Student: The target is a YlxR family protein from Tessaracoccus, with this sequence: MPQRRCIGCCQSDEQSSLVRLVRRDGVVIEATAPRLDGRGAYLHPECARIVLERKAIPRAFRGAEPSAELGHLLQAMSE

The starting nanobody, numbered sequentially along its chain, is: QVQLVETGGGLVQAGGSLRLSCVASGGSFSINVVGWFRQAPGKERDFVAGINSSGSSTYYQDSVKGRFTISRDNAKNTVYLQMNSLKPEDTAVYYCKALLRSTYNRGSFPFVWGRGTLVTVSS

In silico complex, binder last:
């Protein structure tokens, strides 16, 4: 299984254990399944709080913000 | 293999109520974070309500606040959407989307969409 680095904790893990994000139409969306083309960034579900607090998503995607849907999911995951 | 299954959709008169259920089947998985979404004809899929894994936090689209309640029964691995005071504009296909976690080991836990259940609210 491919290893990917989490943008929250910076630890690597199997890709299958991570949530995948991609940029589409100027915003960042969740794209774990189905897998969409494009450069992905990855996070552990457990790292959602750090990802939100540190603005890791705009940093990983040249300033693109999460879609509203992704924002709700991340907030729920952060708890 | 692993599926989310929505149930409880149907035809109801305005002012009525329906309760939707979302359950994972086809494996040893528990439902973690869940969102309910809906798609009306000719419209994009919109967020409706969300709930964290414990049920301690819930989130609602403004248009459904006070009318819809998201809840969960973790013993039954099921998430519910109670829809009260239904209006014709609530007519849509309703989908659940969930993060699933293996109950056996640390396996894959992708976000998965359900197949949807149709809700039709007549005037």
């Amino acid at each position: 299984m491919p290893q990917r680095r989490c943008i929250g904790c910076c630890q690597s893990d199997e890709q299958s254990s991570l949530v995948r994000l991609v940029r589409r139409d100027g915003v960042v969306i969740e794209a774990t399944a189905p897998r969409l083309d494009g450069r992905g960034a990855y996070l552990h579900p457990e790292c959602a709080r750090i990802v939100l607090e540190r603005k890791a998503i705009p940093r990983a995607f040249r300033g693109a913000e999460p879609s509203a849907e992704l924002g709700h999911l991340l907030q729920a995951m952060s708890e | 293999q692993v599926q989310l299954v929505e149930t409880g959709g149907g035809l109801v008169q305005a002012g009525g109520s329906l309760r939707l259920s979302c359950v994972a089947s086809g494996g040893s998985f528990s439902i973690n974070v869940v969102g309910w979404f809906r798609q009306a004809p000719g419209k994009e899929r919109d967020f409706v309500a969300g709930i964290n894994s414990s049920g301690s936090s819930t989130y609602y689209q403004d248009s459904v606040k006070g009318r819809f309640t998201i809840s969960r029964d973790n013993a039954k691995n099921t998430v519910y959407l109670q829809m009260n005071s239904l209006k014709p504009e609530d007519t849509a296909v309703y989908y659940c989307k969930a993060l699933l976690r293996s109950t056996y080991n640390r396996g894959s836990f992708p976000f998965v969409w359900g197949r949807g259940t149709l809700v039709t609210v007549s005037s």

Tutor: The structures here are all models, so every effect on binding is a prediction rather than a measurement.

Student: What happens with Lys97 to Val, in the binder's CDR3?

Tutor: Predicted binding is weaker. Lys97 forms salt bridges with the target's Glu30 and Glu69 and rests against its Leu73. Valine has neither the charge nor the reach, which may be why no reliable pose emerges.

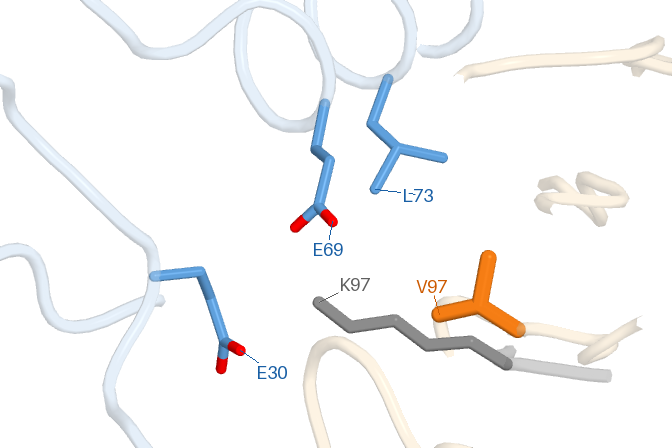
Lys97 to Val near the target's Glu30, Glu69 and Leu73, with the old side chain gray, the new one orange and target residues blue. Here and below, any dashes link polar atoms that lie close in one sampled model; the text goes by what most predictions agree on, which may be fewer bonds.

Student: And Gly107 to Tyr, in the same loop?

Tutor: The candidate ranks about level with the incumbent, so the starting design stays. Glycine only grazes the target's Ser16 and Ser17, and tyrosine finds no lasting contact.

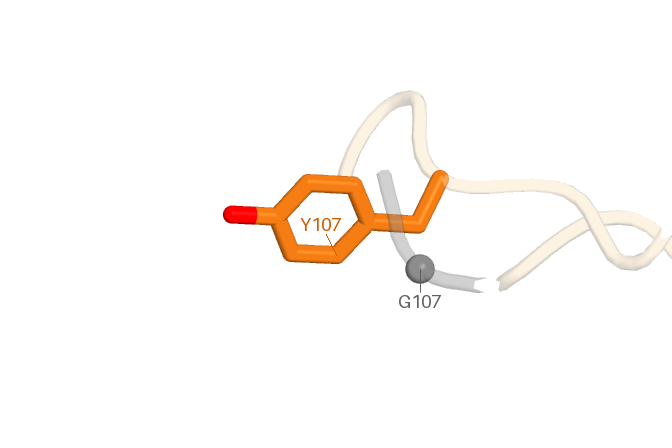
Gly107 to Tyr, with no target residue near enough to draw.

Student: What about Ile51 to Phe in CDR2?

Tutor: It is expected to reduce affinity greatly. Ile51 merely brushes the target's Ala76, yet phenylalanine leaves the binding pose uncertain. The contacts don't explain this; perhaps the ring disturbs the nanobody's own packing.

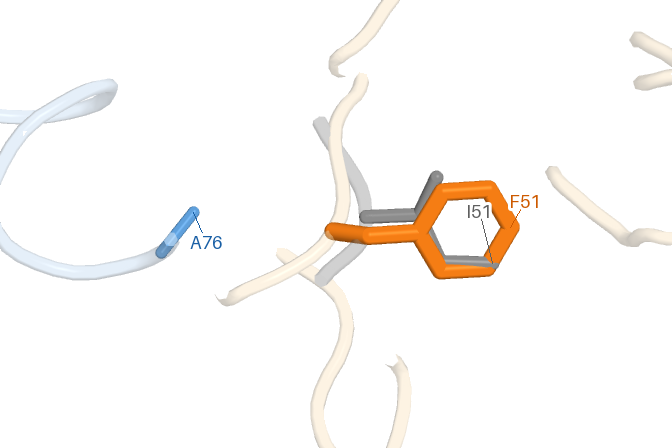
Ile51 to Phe near the target's Ala76, laid onto the earlier pose.

Student: Suppose we combine Val33 to Trp in CDR1 with Lys97 to Asn and Ser108 to His in CDR3.

Tutor: That is strongly disfavored by the calculation, with no dependable pose. Val33 sits against the target's Ala76 and Met77, while Ser108 hardly meets its Ser16. Tryptophan could crowd the helix and asparagine removes lysine's charge, but the effects can't be separated.

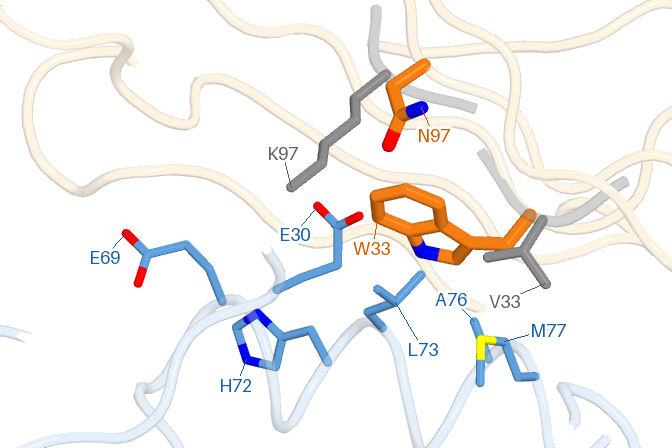
Val33 to Trp and Lys97 to Asn near the target's Glu30, Glu69, Ala76 and Met77.

Student: How about Leu99 to Val, Ser108 to Gly and Phe111 to Tyr, all in CDR3?

Tutor: This candidate ranks far lower and has no trustworthy pose. Leu99 touches the target's Pro45, and Phe111 nestles against its Val19, Glu30, Leu73 and Met77. A shorter side chain, a looser loop or a hydroxyl in that largely nonpolar patch could each be responsible.

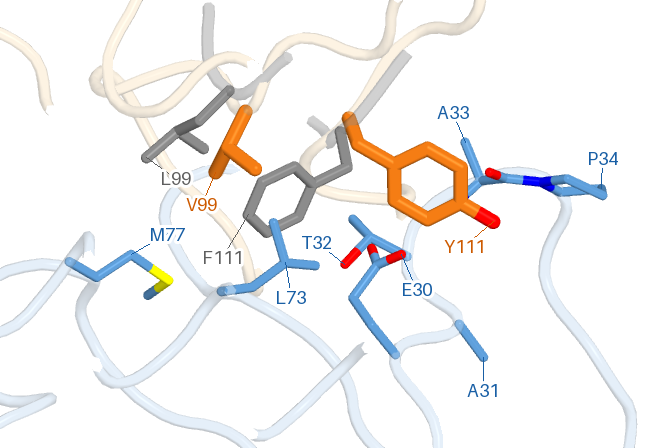
Phe111 to Tyr and Leu99 to Val, laid onto the earlier pose, near the target's Glu30, Leu73 and Met77.

Student: What of Ser53 to Arg and Tyr59 to Arg in CDR2, with Ser108 to Leu?

Tutor: Predicted binding is stronger, and this becomes the incumbent. Arg59 keeps tyrosine's contact with the target's Gln75 and Ala76 and trades a hydrogen bond to its Glu79 for a salt bridge. Leu108 lies against the target's Ser17, Leu18 and Pro45 and bonds backbone to backbone with Ser16. Arg53, like the serine, has no stable partner. Charge pairing and added packing are both plausible contributors.

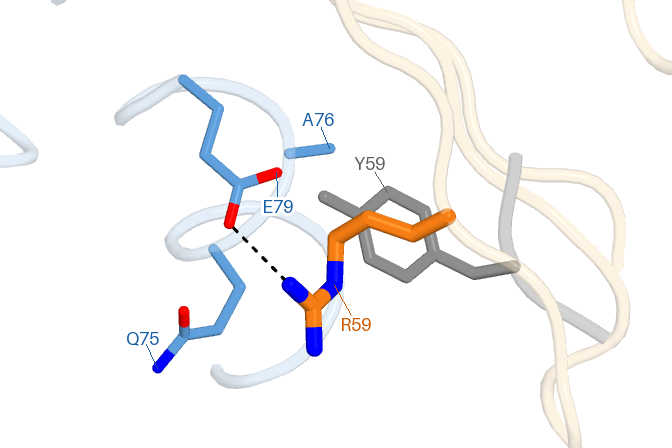
Tyr59 to Arg beside the target's Gln75, Ala76 and Glu79.

Student: And Ser57 to Arg in CDR2?

Tutor: It is expected to enhance affinity greatly, so it is carried forward. Serine hydrogen-bonds to the target's Glu79, whereas arginine stretches along both Ser78 and Glu79. The binder's Asn52 gains contact with Met77 and a bond to Ser78's backbone, although Arg59 loses its salt bridge. A long, positive side chain probably suits this acidic end of the target chain.

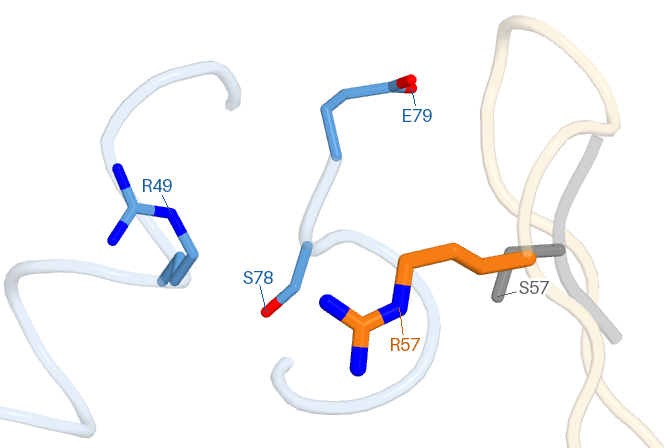
Ser57 to Arg near the target's Arg49, Ser78 and Glu79.

Student: What does Val33 to Leu do?

Tutor: The candidate ranks much lower. Leucine retains valine's contacts with the target's Ala76 and Met77 and adds Leu73, so the contacts don't account for the drop. Compact valine may simply fit better.

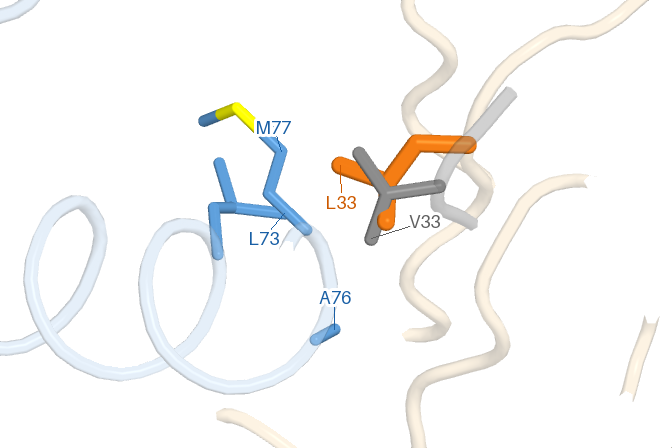
Val33 to Leu against the target's Leu73, Ala76 and Met77.

Student: How do Gly50 to Asp, Asn52 to His and Ser56 to Glu fare in CDR2?

Tutor: Predicted binding is far weaker, and no convincing pose is found. Gly50 and Ser56 only skim the target's Ala76 and Glu79, respectively, but Asn52 hydrogen-bonds to its Ser78 and Glu79. Disrupting those bonds or bringing acids toward Glu79 could be costly.

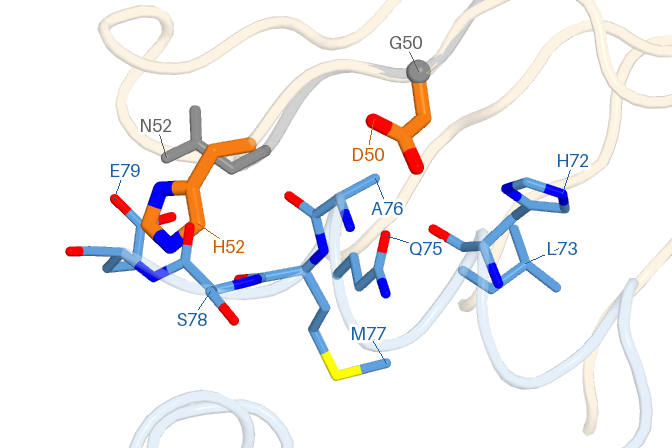
Asn52 to His and Gly50 to Asp, laid onto the earlier pose, near the target's Ala76, Met77, Ser78 and Glu79.

Student: What about Arg59 to Tyr, with Asn105 to Ser and Leu108 to Ser in CDR3?

Tutor: The calculation strongly disfavors the set. Position 59 moves from the target's Gln75 and Ala76 to its His72, and position 105 has no regular contact either way. Ser108 gives up leucine's packing and backbone bond, only brushing the target's Ser16 and Ser17. That loss is a plausible cause, though it isn't isolated.

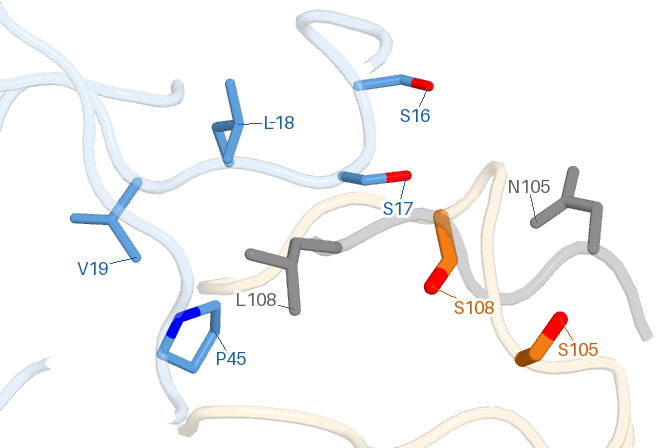
Leu108 to Ser and Asn105 to Ser near the target's Ser16, Ser17, Leu18 and Pro45.

Student: And Gly50 to Asp with Leu99 to Asn and Leu108 to His?

Tutor: It ranks far lower, and the binder shifts. Asp50 lands near the target's Glu46, a like charge. Asn99 keeps leucine's contact with the target's Pro45 but loses Val19, while His108 relocates toward its Glu30 and Thr32. Repulsion and lost nonpolar packing may both matter.

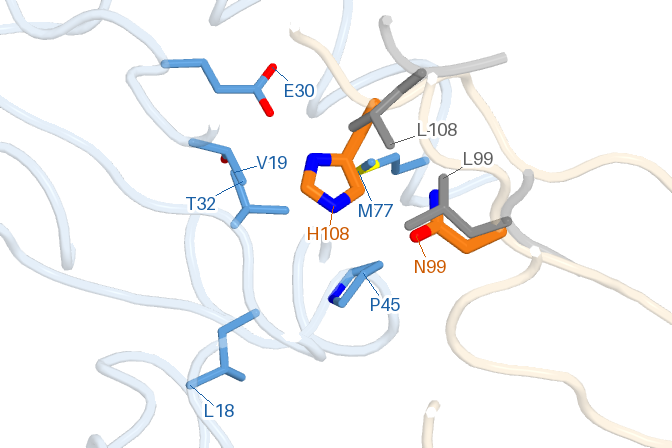
Leu108 to His and Leu99 to Asn near the target's Val19, Glu30, Thr32 and Pro45, with the old binder laid onto the new pose.

Student: Suppose we take Ile51 to Arg, plus Arg101 to Trp and Phe111 to Ser in CDR3.

Tutor: Together they are expected to reduce affinity sharply, and the pose is unresolved. They remove the charge that pairs with the target's Glu46 and the ring that covers its Glu30, Leu73 and Met77. Position 51 also gains a charge, so no one replacement can be blamed.

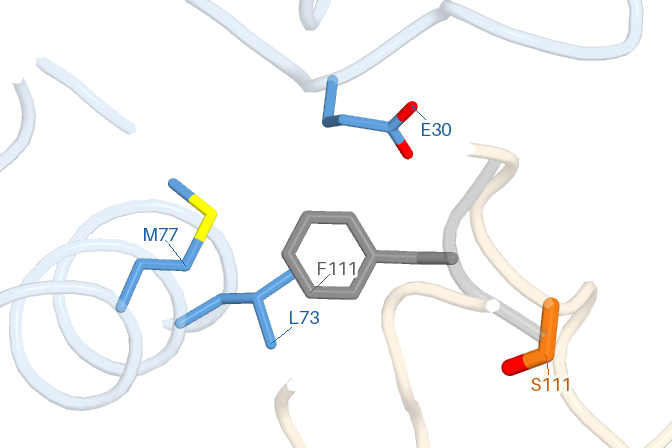
Phe111 to Ser near the target's Glu30, Leu73 and Met77.

Student: What does Arg59 to Gln do alone?

Tutor: Predicted binding is essentially unchanged, and the incumbent stays. Glutamine lies against the target's Gln75 and Ala76 as arginine does, suggesting that the charge is dispensable here.

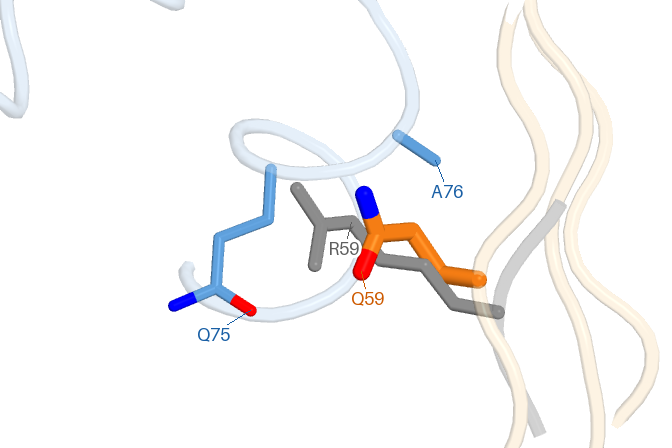
Arg59 to Gln beside the target's Gln75 and Ala76.

Student: And Arg59 to Tyr alone?

Tutor: It ranks about the same, so arginine remains. Tyrosine covers the same target residues and adds a hydrogen bond to Gln75's backbone. The earlier drop with this replacement therefore probably depends on its companions, with Leu108 to Ser the likelier cause.

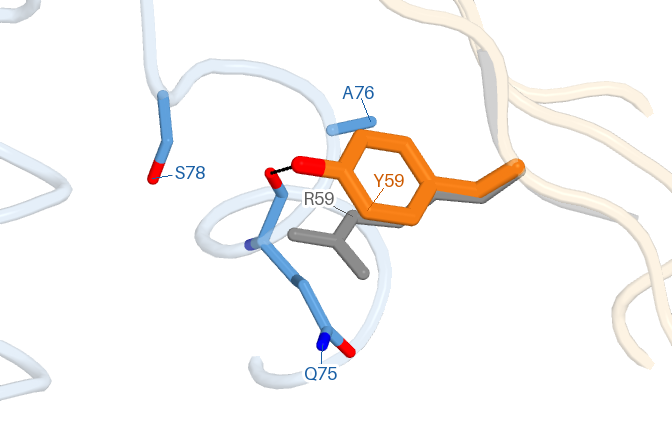
Arg59 to Tyr near the target's Gln75, Ala76 and Ser78.

Student: How about Pro110 to Gln in CDR3?

Tutor: The calculation favors it, making it the incumbent. Proline touches the target's Thr32 and Ala33, and glutamine only Ala33, but the surroundings rearrange. The binder's Arg106 gains a salt bridge to Glu14, and its Arg101 and Arg57 bond to the backbones of Ser16 and Glu79, respectively. Arg101's salt bridge and Leu108's backbone bond are lost. Glutamine may let the loop settle more favorably.

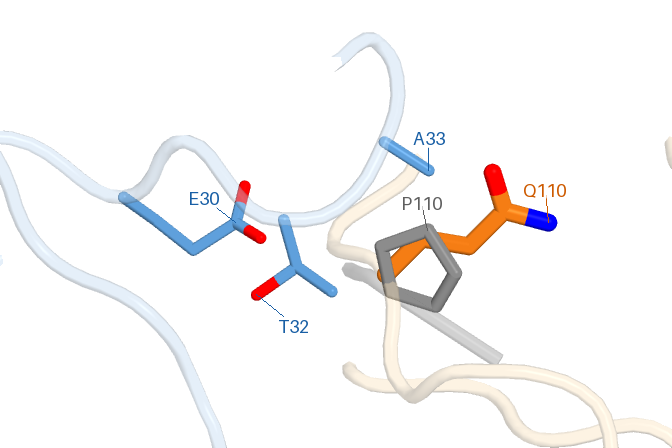
Pro110 to Gln near the target's Glu30, Thr32 and Ala33.

Student: What about Val33 to Tyr, Ile51 to Leu and Asn52 to Arg?

Tutor: This candidate ranks much lower and lacks a credible pose. Larger side chains replace both Val33, against the target's Ala76 and Met77, and Asn52, bonded to its Ser78 and Glu79. Crowding is plausible, though Leu51 could also contribute.

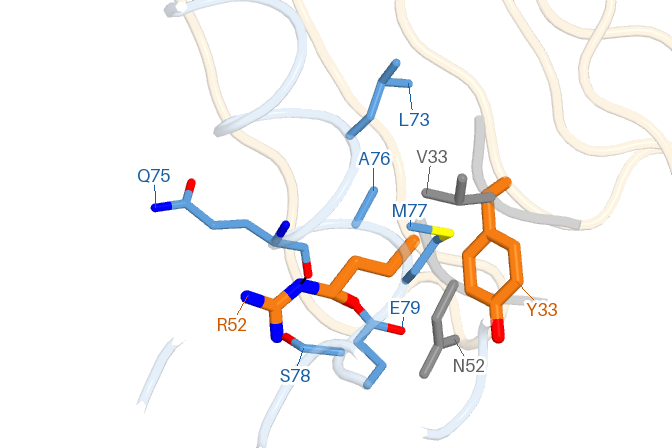
Asn52 to Arg and Val33 to Tyr near the target's Ala76, Met77, Ser78 and Glu79.

Student: And Ser56 to Arg, Arg57 to His and Gln110 to Val?

Tutor: Predicted binding is much weaker, with an altered pose. His57 still touches the target's Glu79 but lacks arginine's bond to its backbone. Arg56 finds no lasting partner, and Val110 loses the target's Ala33. Both loops change, so the cause remains uncertain.

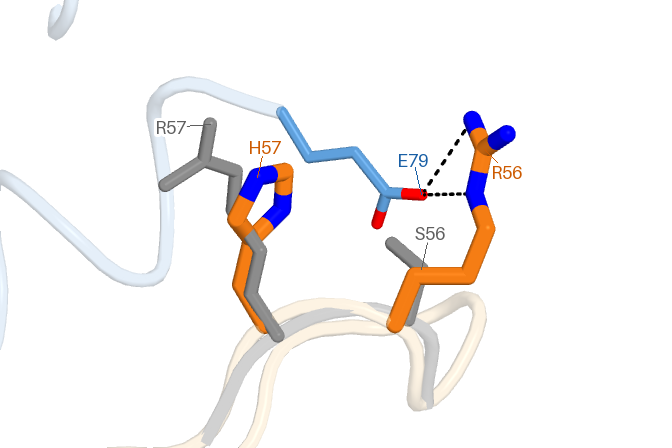
Arg57 to His and Ser56 to Arg near the target's Glu79, with the old binder laid onto the new pose.

Student: What happens with Gln110 to Arg alone?

Tutor: It is strongly disfavored by the calculation. Arginine loses the target's Ala33 and the pose moves, breaking hydrogen bonds from the binder's Asn52 to Ser78 and Ser54 to Glu79. Arg57 gains a salt bridge to Glu79, apparently without compensating. Glutamine's benefit seems to involve more than removing proline.

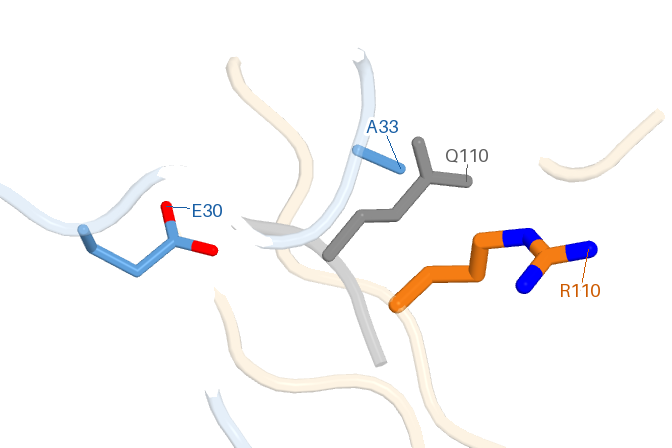
Gln110 to Arg near the target's Glu30 and Ala33.

Student: And Phe109 to Ser in CDR3?

Tutor: It is expected to reduce affinity greatly. The ring spans the target's Ser17, Leu18, Val19 and Pro45. Serine bonds to the backbones of Ser16 and Ser17 but leaves the nonpolar residues, and CDR2 loses bonds too. The new hydrogen bonds seem a poor substitute for that packing.

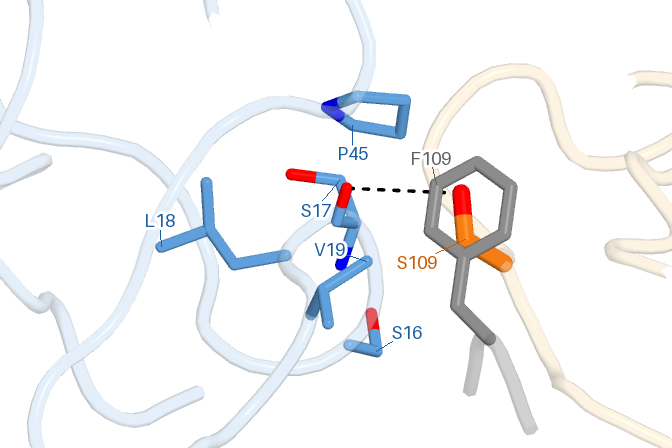
Phe109 to Ser near the target's Ser16, Ser17, Leu18, Val19 and Pro45.

Student: Which design ranks highest overall?

Tutor: The incumbent carrying Ser53 to Arg, Ser57 to Arg, Tyr59 to Arg, Ser108 to Leu and Pro110 to Gln. It ranks far above the start, with a confidently modeled interface. Its sequence is: QVQLVETGGGLVQAGGSLRLSCVASGGSFSINVVGWFRQAPGKERDFVAGINRSGSRTRYQDSVKGRFTISRDNAKNTVYLQMNSLKPEDTAVYYCKALLRSTYNRGLFQFVWGRGTLVTVSS

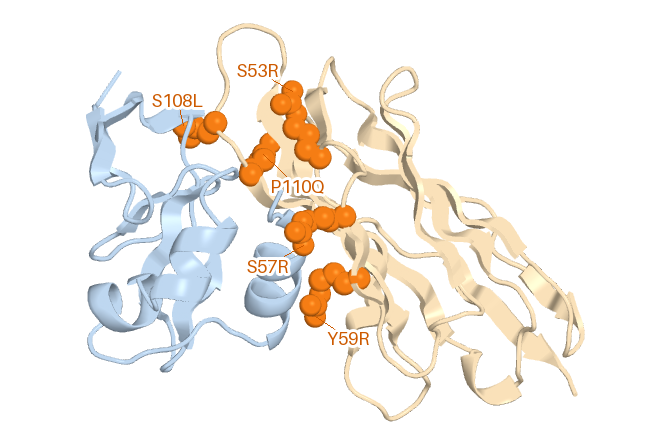
The final complex, with the target pale blue, the binder pale orange and side chains that differ from the start as orange spheres.

Student: So what does this target want from a binder?

Tutor: The predictions favor a long, positive Arg57 and a hydrogen-bonding Asn52 at the target's Ser78 and Glu79, compact Val33 against its Ala76 and Met77, and positive Lys97 by its Glu69. They favor aromatic Phe109 over the target's Leu18, Val19 and Pro45, and neutral, polar Gln110 beside its Ala33. The binder's Leu99, Leu108 and Phe111 supply further nonpolar packing, though they are only ever replaced in groups. Position 59 accepts arginine, glutamine or tyrosine.

The predictions argue against enlarging the binder's Val33, putting phenylalanine at 51 or arginine at 110, and stripping away Lys97's charge or Phe109's ring. Less certainly, they also disfavor acidic replacements in CDR2, which lies near the target's own glutamates.